Researcher: The target is Stage 0 sporulation protein A homolog from Eubacteriales, possibly one domain of it.
Target sequence: MLNIAICDDMHLQRELVKILIQEYEIQNCVRFNIYQFESGEKFLEKFLENTNFFDLIFLDNIMKNLTGLQTAINIRSYNKTCHIVFITASEETNFQEVSPLKVIIKPVQIELLDKILDTVLSGEIVKKII
Starting binder: NQKVRTIRRYWPILKRFAEEAARRGYGEEALAIWRENQKFNLRQLRQEIERLRAAGEDPTEAEEAYREIAAD

The predicted pose of the binder on its target:
Amino acid sequence: MLNIAICDDMHLQRELVKILIQEYEIQNCVRFNIYQFESGEKFLEKFLENTNFFDLIFLDNIMKNLTGLQTAINIRSYNKTCHIVFITASEETNFQEVSPLKVIIKPVQIELLDKILDTVLSGEIVKKII
Amino acid sequence: NQKVRTIRRYWPILKRFAEEAARRGYGEEALAIWRENQKFNLRQLRQEIERLRAAGEDPTEAEEAYREIAAD
Repeated sequence: MLNIAICDDMHLQRELVKILIQEYEIQNCVRFNIYQFESGEKFLEKFLENTNFFDLIFLDNIMKNLTGLQTAINIRSYNKTCHIVFITASEETNFQEVSPLKVIIKPVQIELLDKILDTVLSGEIVKKII
Repeated sequence: NQKVRTIRRYWPILKRFAEEAARRGYGEEALAIWRENQKFNLRQLRQEIERLRAAGEDPTEAEEAYREIAAD
């Protein structure tokens, strides 16, 4: 069962992403553990308890203190293989240094989210077979 | 048309979400999310209508979706 984090300082944005993931759960008969964080600092506090716990992390870049990019730099200091997806209002930041799975420009489209979840689930299955 | 059908499936989910958030006292934030998504999806549908017409294909489904979302 995948552990998914949603990190964004806007609570309705986090709730919307969660609802779209739950729609995927229903359509595909799967279940995820979904965790919400209101800041990069709060996410990192939990992440550092077990740096291999989260499989997929959605990050907004514009947050009050730590940006999504800064949060991802900290993640990559400990975990090189977890999936990072940015959900952002702007393409101005170069996210490639932290090797994200995807950078999404808001608003989040359900088709793109479905493809991301398909990719992460398929990768987990392949790792167990290979 | 898969793009149009995906947008039409998504829109009622978003609408219900925004209405629920407004009832909970988050009306300004809910409206912002609504308008951002409405604007984006109307642009996507307009582009799809133009593409279909240029290809000589039937745009009726996309036009219906456009009117539904624009009326909200």
Every structure and outcome here is computed, each effect being read from how a structure prediction model scores the interface; nothing is measured. The first variant has four mutations: methionine in place of Leu14, phenylalanine in place of Arg24, arginine in place of Glu29 and aspartate in place of Glu36. What happens?

Modeller: In the starting design, Leu14 lies against the target's Leu16, Arg24 forms a salt bridge with its Glu15, Glu29 touches its Met10 and Leu12, and Glu36 rests on its Pro107. The variant ranks far lower, so the starting design stays the incumbent. The model can't place the variant with confidence, so no new contacts can be read. Losing the charge pair with Glu15 may contribute, but four mutations together leave the blame unassigned.

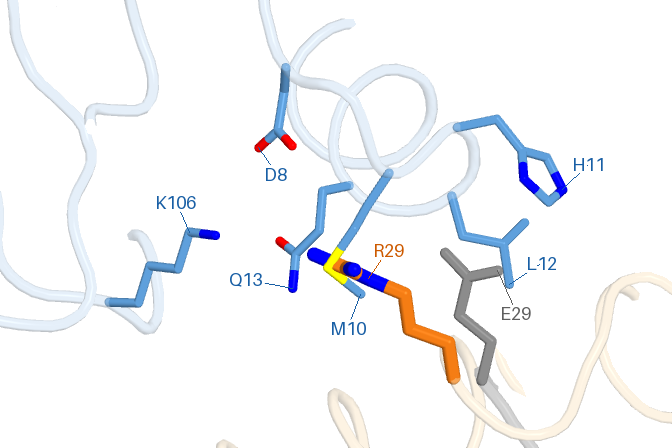
Arginine (orange) in place of the binder's Glu29 (gray), laid onto the earlier design's pose, near target residues (blue) including Met10, Leu12 and Lys106. Here and below, any dashes link polar atoms that lie close in one sampled model; the text goes by what most predictions agree on, which may be fewer bonds.

Researcher: Next come arginine in place of Ala21 and phenylalanine in place of Ala30. What do those alanines do, and how does the variant fare?

Modeller: Both sit near the target's Leu12: Ala21, on the first helix, rests against it, while Ala30, on the second, only grazes it. This variant also ranks far lower, and again its predicted placement is too uncertain to yield contacts. Both mutations put a much larger side chain where a small one sat, so crowding is a plausible cause, though the two aren't separated.

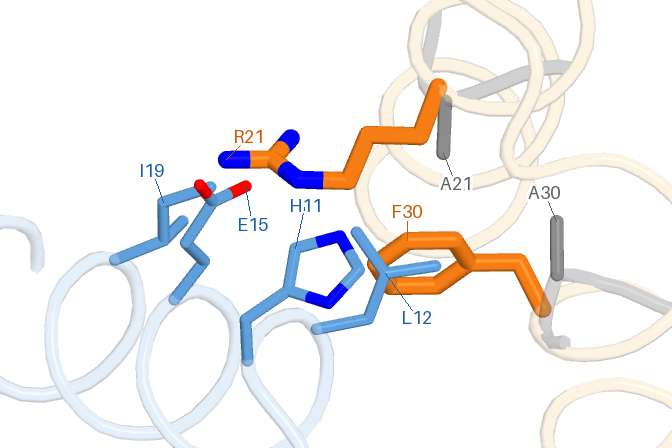
Arginine in place of Ala21 and phenylalanine in place of Ala30, laid onto the earlier design's pose, near the target's His11, Leu12, Glu15 and Ile19.

Researcher: Now the second helix, with tyrosine in place of Phe40 and arginine in place of Gln44. What changes?

Modeller: Phe40 lies against the target's Pro107 and Gln109; Gln44 has no lasting contact with the target. The variant ranks higher and becomes the incumbent. Tyr40 keeps both of Phe40's contacts, and Arg44 gains a salt bridge with the target's Glu111. That pairing of opposite charges probably helps, although the tyrosine arrives with it and could share the credit.

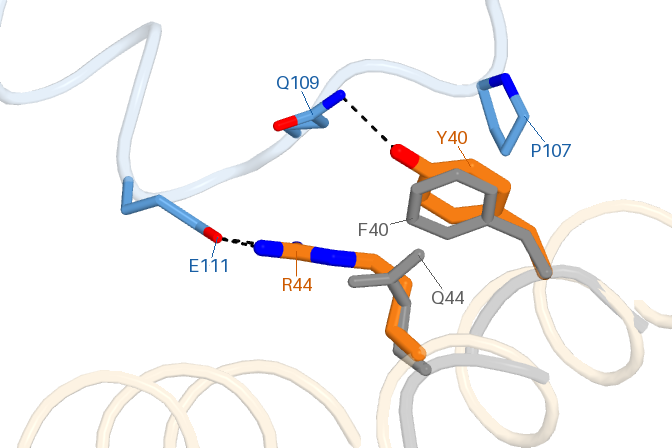
Tyrosine in place of Phe40 and arginine in place of Gln44, with the target's Pro107, Gln109 and Glu111.

Researcher: With Tyr40 and Arg44 in the incumbent, consider methionine in place of Ala21, serine in place of Ala30, valine in place of Ile33 and histidine in place of Tyr40.

Modeller: Three of the old residues meet the target's Leu12: Ala21 and Ile33 firmly, Ala30 only lightly. Tyr40 covers its Pro107 and Gln109. Far lower is where this variant ranks, and the incumbent stands. No trustworthy pose emerges, so the fate of those contacts is unknown. Methionine is bulkier than alanine and may fit poorly beside Leu12, but any of the four mutations could be responsible.

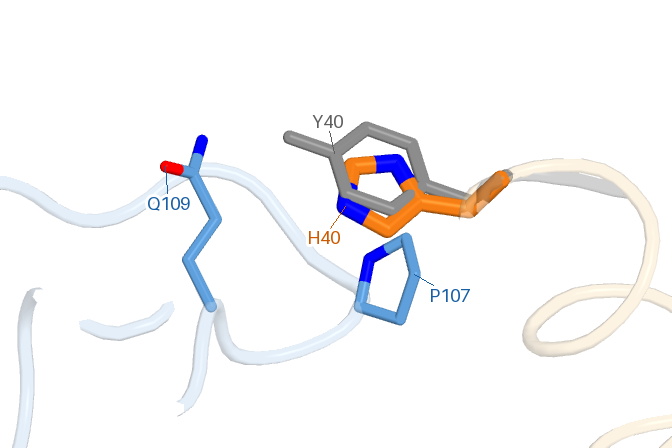
Histidine in place of Tyr40, laid onto the earlier design's pose, with the target's Pro107 and Gln109.

Researcher: What about arginine in place of Tyr10, together with glutamine in place of Arg44?

Modeller: In the incumbent, Tyr10 touches the target's Leu20, Glu23 and Ile110 and hydrogen-bonds to its Asp114, while Arg44 holds the salt bridge with Glu111. The variant ranks lower and isn't carried forward. Arg10 does find partners: a salt bridge with Asp114, contact with Ile110 and a side-chain hydrogen bond to that residue's backbone. It no longer touches Leu20 or Glu23, however, and Gln44 has only a slight contact with Glu111. Elsewhere, the binder's Arg9 gains a hydrogen bond to the target's Gln27, and Tyr40 gains one to Glu111. The new polar contacts apparently don't make up for what is lost, but the two mutations can't be weighed separately.

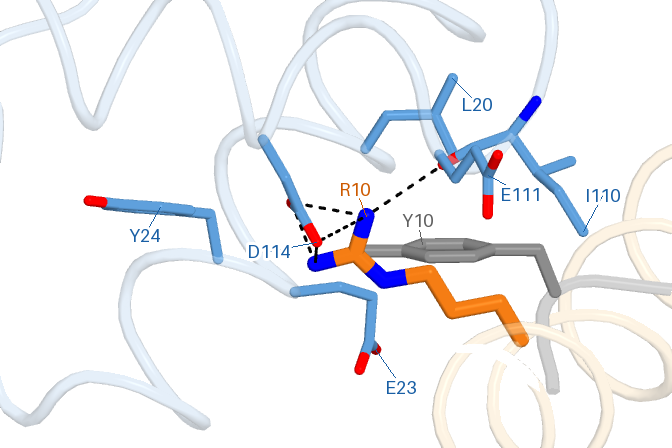
Arginine in place of Tyr10, with target residues including Leu20, Glu23, Ile110 and Asp114.

Researcher: Here is a single mutation: phenylalanine in place of Glu29. Does it suit the site?

Modeller: Glu29 rests against the target's Leu12, so a hydrophobic ring might look like a natural partner. Yet the variant ranks far lower, and the incumbent is unchanged. Its placement isn't confidently predicted, leaving no new contacts to compare. With one mutation, the drop belongs to this swap. Losing the negative charge may matter, but Glu29's one listed contact doesn't show why.

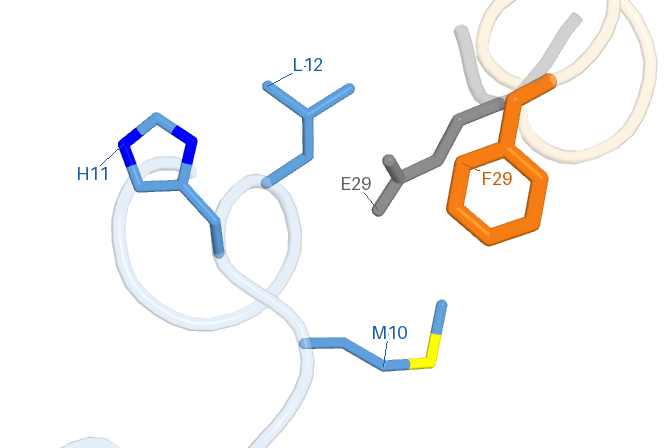
Phenylalanine in place of Glu29, laid onto the earlier design's pose, with the target's Met10, His11 and Leu12.

Researcher: Try another single mutation, phenylalanine in place of Trp34. Does Trp34 meet the target at all?

Modeller: It doesn't; Trp34 sits on the second helix without a lasting target contact. The variant ranks higher and is the new incumbent. Phe34 has no target contact either, so the interface offers no explanation. An effect within the binder itself is possible, but the contacts can't confirm it.

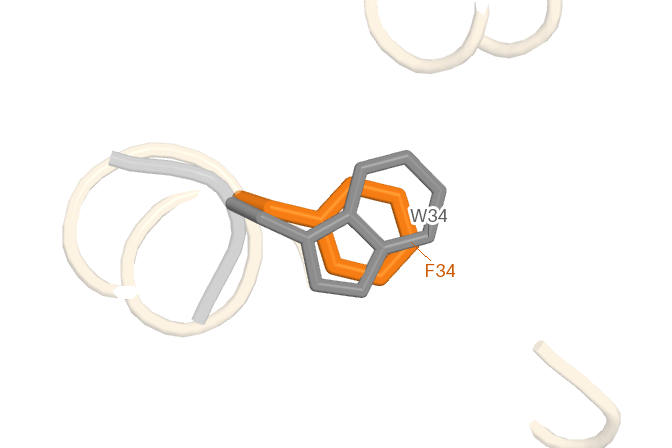
Phenylalanine in place of Trp34, with no target residue close enough to be drawn.

Researcher: The incumbent now carries Phe34, Tyr40 and Arg44. What follows from phenylalanine in place of Tyr10 and arginine in place of Leu31?

Modeller: Tyr10 here lies against the target's Leu20 and Ile110, and Leu31 makes no steady contact with the target. This variant ranks higher, so both mutations are carried forward. Phe10 keeps the two hydrophobic contacts, and neighbouring Arg9 now touches Ile110 as well. Arg31 still reaches nothing on the target. A purely hydrophobic ring plausibly suits Leu20 and Ile110, but the gain can't be divided between the two mutations.

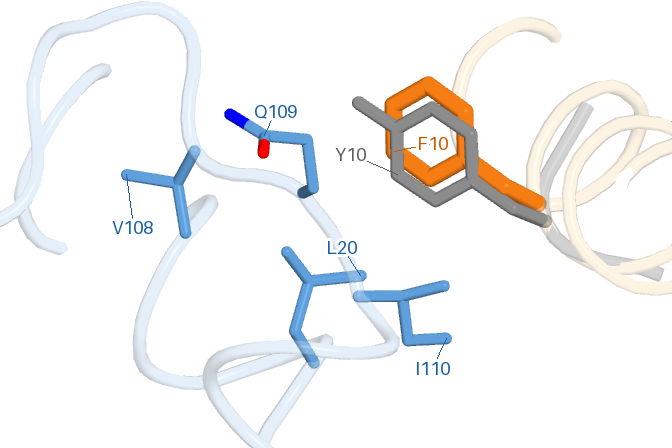
Phenylalanine in place of Tyr10, with the target's Leu20, Val108, Gln109 and Ile110.

Researcher: Take glutamine in place of Glu36 and arginine in place of Gln47. How do they compare with the incumbent?

Modeller: Glu36 rests on the target's Pro107; Gln47 lies clear of the target. The variant ranks level with the incumbent, which is kept. Gln36 still rests on Pro107, and Arg47 finds no target partner. Glutamine is close to glutamate in size, and proline carries no charge to pair with, which may be why so little changes.

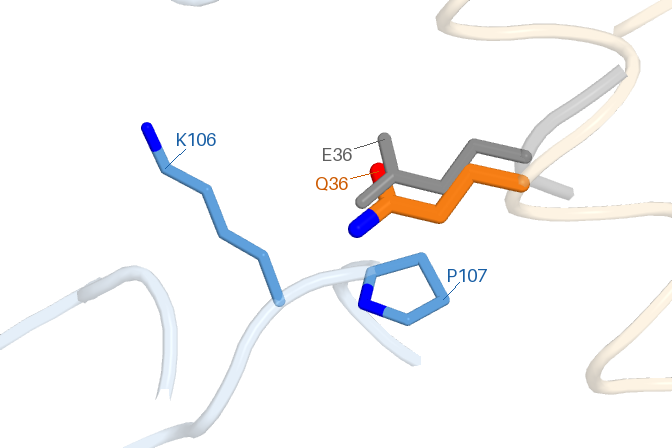
Glutamine in place of Glu36, with the target's Lys106 and Pro107.

Researcher: Near the start of the first helix, what does proline in place of Lys3 do?

Modeller: Lys3 has no steady contact with the target. On its own, the mutation leaves the variant ranking level with the incumbent, so it isn't adopted. Pro3 makes no target contact either, which fits the lack of any clear effect.

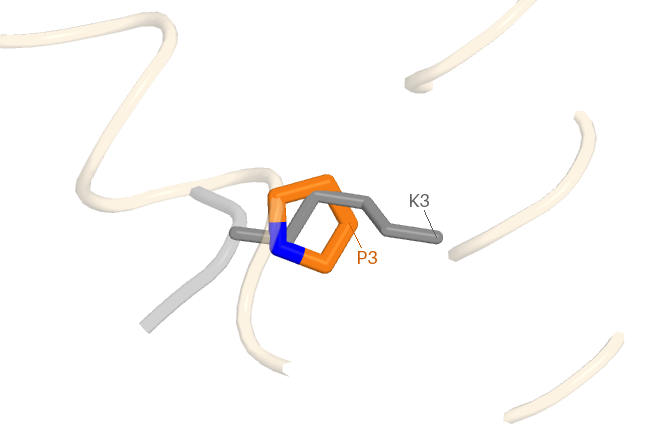
Proline in place of Lys3, with no target residue close enough to be drawn.

Researcher: Back to position 10, with asparagine in place of Phe10 as the only mutation. What is the result?

Modeller: Phe10 touches the target's Leu20 and Ile110. Its replacement ranks far lower, and the incumbent holds. Asn10 still meets Ile110 but loses Leu20, and the binder's Arg9 loses its own contact with Ile110. A small polar side chain is probably a poor substitute for an aromatic ring against these two hydrophobic residues.

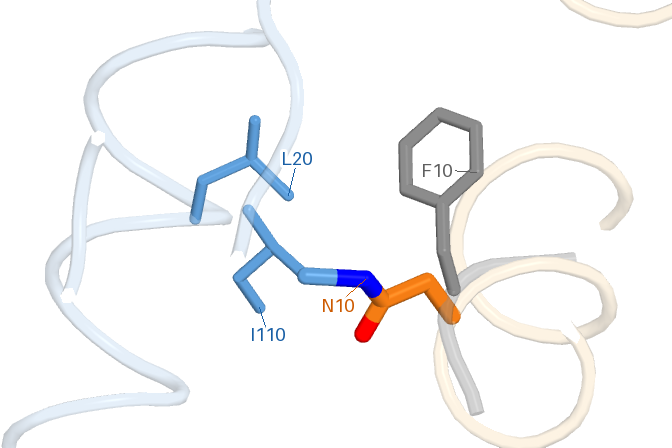
Asparagine in place of Phe10, with the target's Leu20 and Ile110.

Researcher: And tyrosine in place of Phe10, paired with arginine in place of Ala21?

Modeller: Phe10 has the contacts just described, and Ala21 rests against the target's Leu12. The pair ranks far lower and is dropped. The binder shifts in its predicted pose. Tyr10 touches Leu20, Glu23 and Ile110; Arg21 stays against Leu12 and forms a salt bridge with Glu15. In exchange, Arg24 loses its own salt bridge with Glu15, and Arg9 loses both its salt bridge with Asp114 and its contact with Ile110. The large arginine may be what disturbs the fit, but the tyrosine changes alongside it.

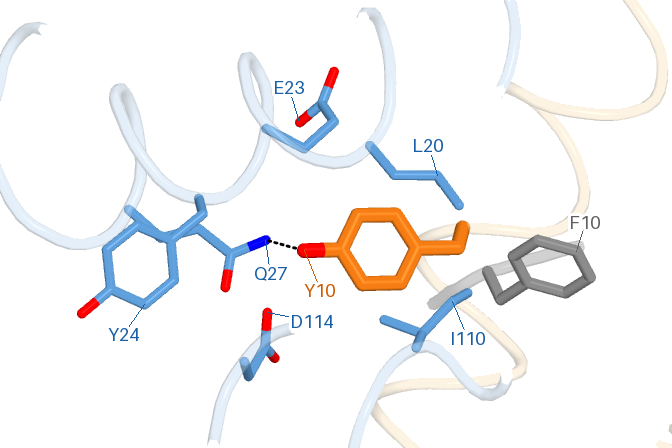
Tyrosine in place of Phe10, with target residues including Leu20, Glu23, Ile110 and Asp114.

Researcher: Consider four together: tyrosine in place of Phe10, leucine in place of Arg31, phenylalanine in place of Tyr40 and glutamine in place of Arg44.

Modeller: Phe10 meets the target's Leu20 and Ile110, Tyr40 its Pro107 and Gln109, and Arg44 its Glu111 through a salt bridge; Arg31 meets nothing. The variant ranks lower, leaving the incumbent in place. Tyr10 keeps only Ile110, Arg9 loses its contact there, and Gln44 has no steady target contact. Leu31 has none either, while Phe40 preserves both of Tyr40's. The lost charge pair with Glu111 is a likely contributor, though not an isolated one.

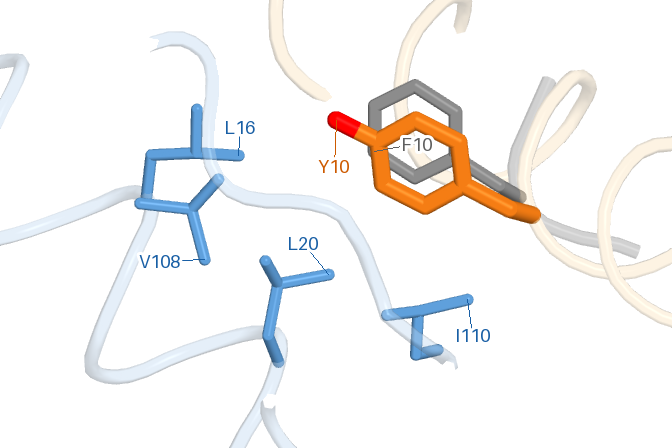
Tyrosine in place of Phe10, with the target's Leu16, Leu20, Val108 and Ile110.

Researcher: What does arginine in place of Phe17 do, as a single mutation?

Modeller: Phe17, on the first helix, touches four target residues: Leu12, Glu15, Leu16 and Ile19. The variant ranks far lower, and the incumbent remains. No dependable pose is predicted, so Arg17's contacts can't be described. Exchanging an aromatic ring for a charged chain probably sacrifices hydrophobic contact with the two leucines and the isoleucine.

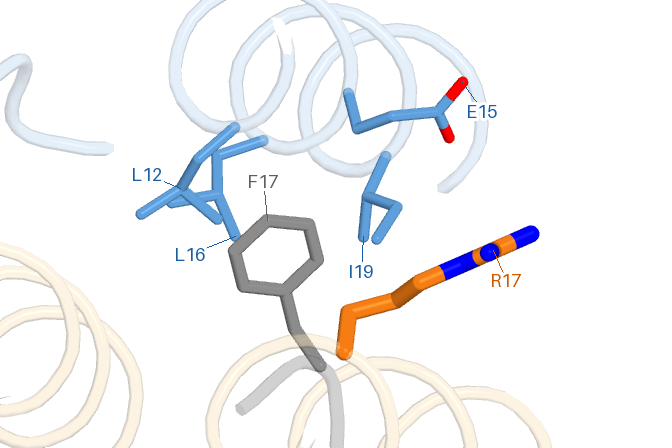
Arginine in place of Phe17, laid onto the earlier design's pose, with the target's Leu12, Glu15, Leu16 and Ile19.

Researcher: Histidine in place of Phe17 keeps a ring. How does it do alongside glutamine in place of Glu29?

Modeller: Phe17 has those same four contacts, and Glu29 rests against Leu12. Together the mutations rank far lower, so neither is kept. His17 still touches all four residues, and its side chain hydrogen-bonds to the backbone of Leu12, but the binder sits in a different predicted pose. Gln29 loses its target contact. Histidine is more polar than phenylalanine and may suit this hydrophobic patch less well; the change at position 29 could matter just as much.

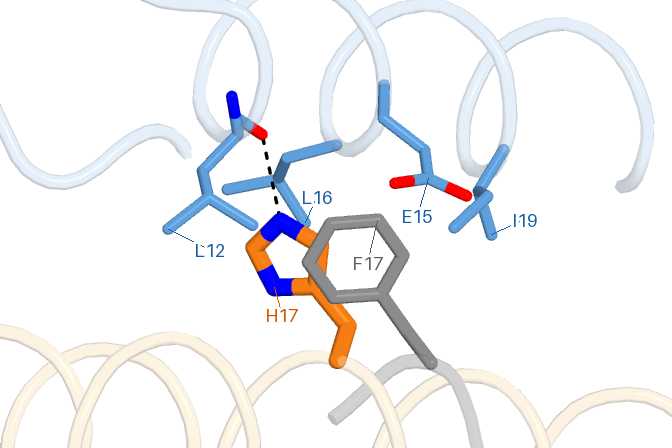
Histidine in place of Phe17, with the target's Leu12, Glu15, Leu16 and Ile19.

Researcher: Now proline in place of Lys3 returns, with arginine in place of Glu19, Glu28 and Gln47.

Modeller: None of the four old residues has a steady target contact. The variant ranks higher and replaces the incumbent. The new residues don't touch the target either, so the contacts leave the gain unexplained. Swapping two acidic residues for basic ones might favor a target site containing several acidic residues, but that is only a guess, and the four mutations aren't separated.

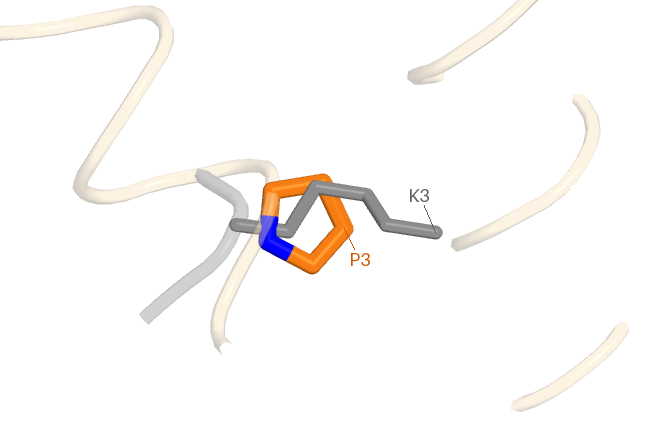
Proline in place of Lys3, with no target residue close enough to be drawn.

Researcher: Which design is best overall, and how does it compare with the start?

Modeller: It is this newest incumbent, which ranks far higher than the starting design. It combines Pro3, Phe10, Arg19, Arg28, Arg31, Phe34, Tyr40, Arg44 and Arg47. Its interface is confidently predicted, but whether it really binds is unknown.
Final binder: NQPVRTIRRFWPILKRFAREAARRGYGREARAIFRENQKYNLRRLRREIERLRAAGEDPTEAEEAYREIAAD

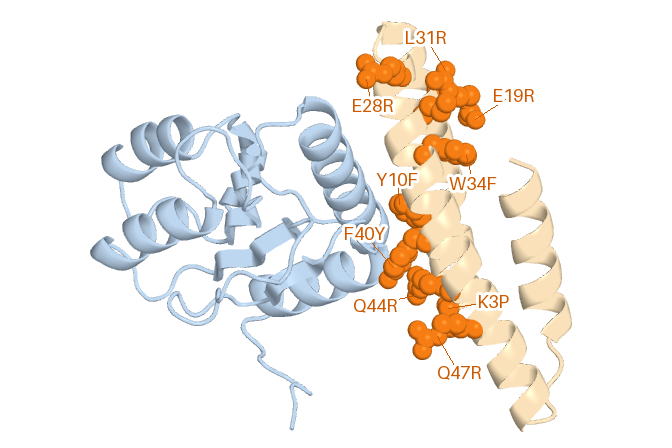
The whole final complex, with the target in pale blue, the binder in pale orange and the side chains that differ from the start as orange spheres.

Researcher: What, then, does this target want from a binder?

Modeller: The predictions favor aromatic side chains at two places on the first helix. Phe17 covers the target's Leu12, Leu16 and Ile19, and arginine alone there is heavily penalized. At position 10, a ring against Leu20 and Ile110 is favored over asparagine; phenylalanine looks better than tyrosine, but only in combined variants.

Near Leu12, the safest choices are to keep Ala21 small and Glu29 unchanged. Every variant that enlarges Ala21 ranks far lower, though always with other mutations. Phenylalanine at position 29 fails on its own, for reasons the contacts don't reveal.

On the second helix, tyrosine or phenylalanine at position 40 can cover Pro107 and Gln109, and arginine at position 44 suits the acidic Glu111. Position 36 seems to tolerate glutamine against Pro107. Thr6, Arg9, Ile13, Tyr26 and Asn37 also line the final interface, but they are never varied, so their importance is untested.

The things to avoid are polar replacements for the rings at positions 10 and 17, and bulk at position 21. Residues away from the interface deserve attention too: phenylalanine in place of Trp34 ranks higher by itself without touching the target.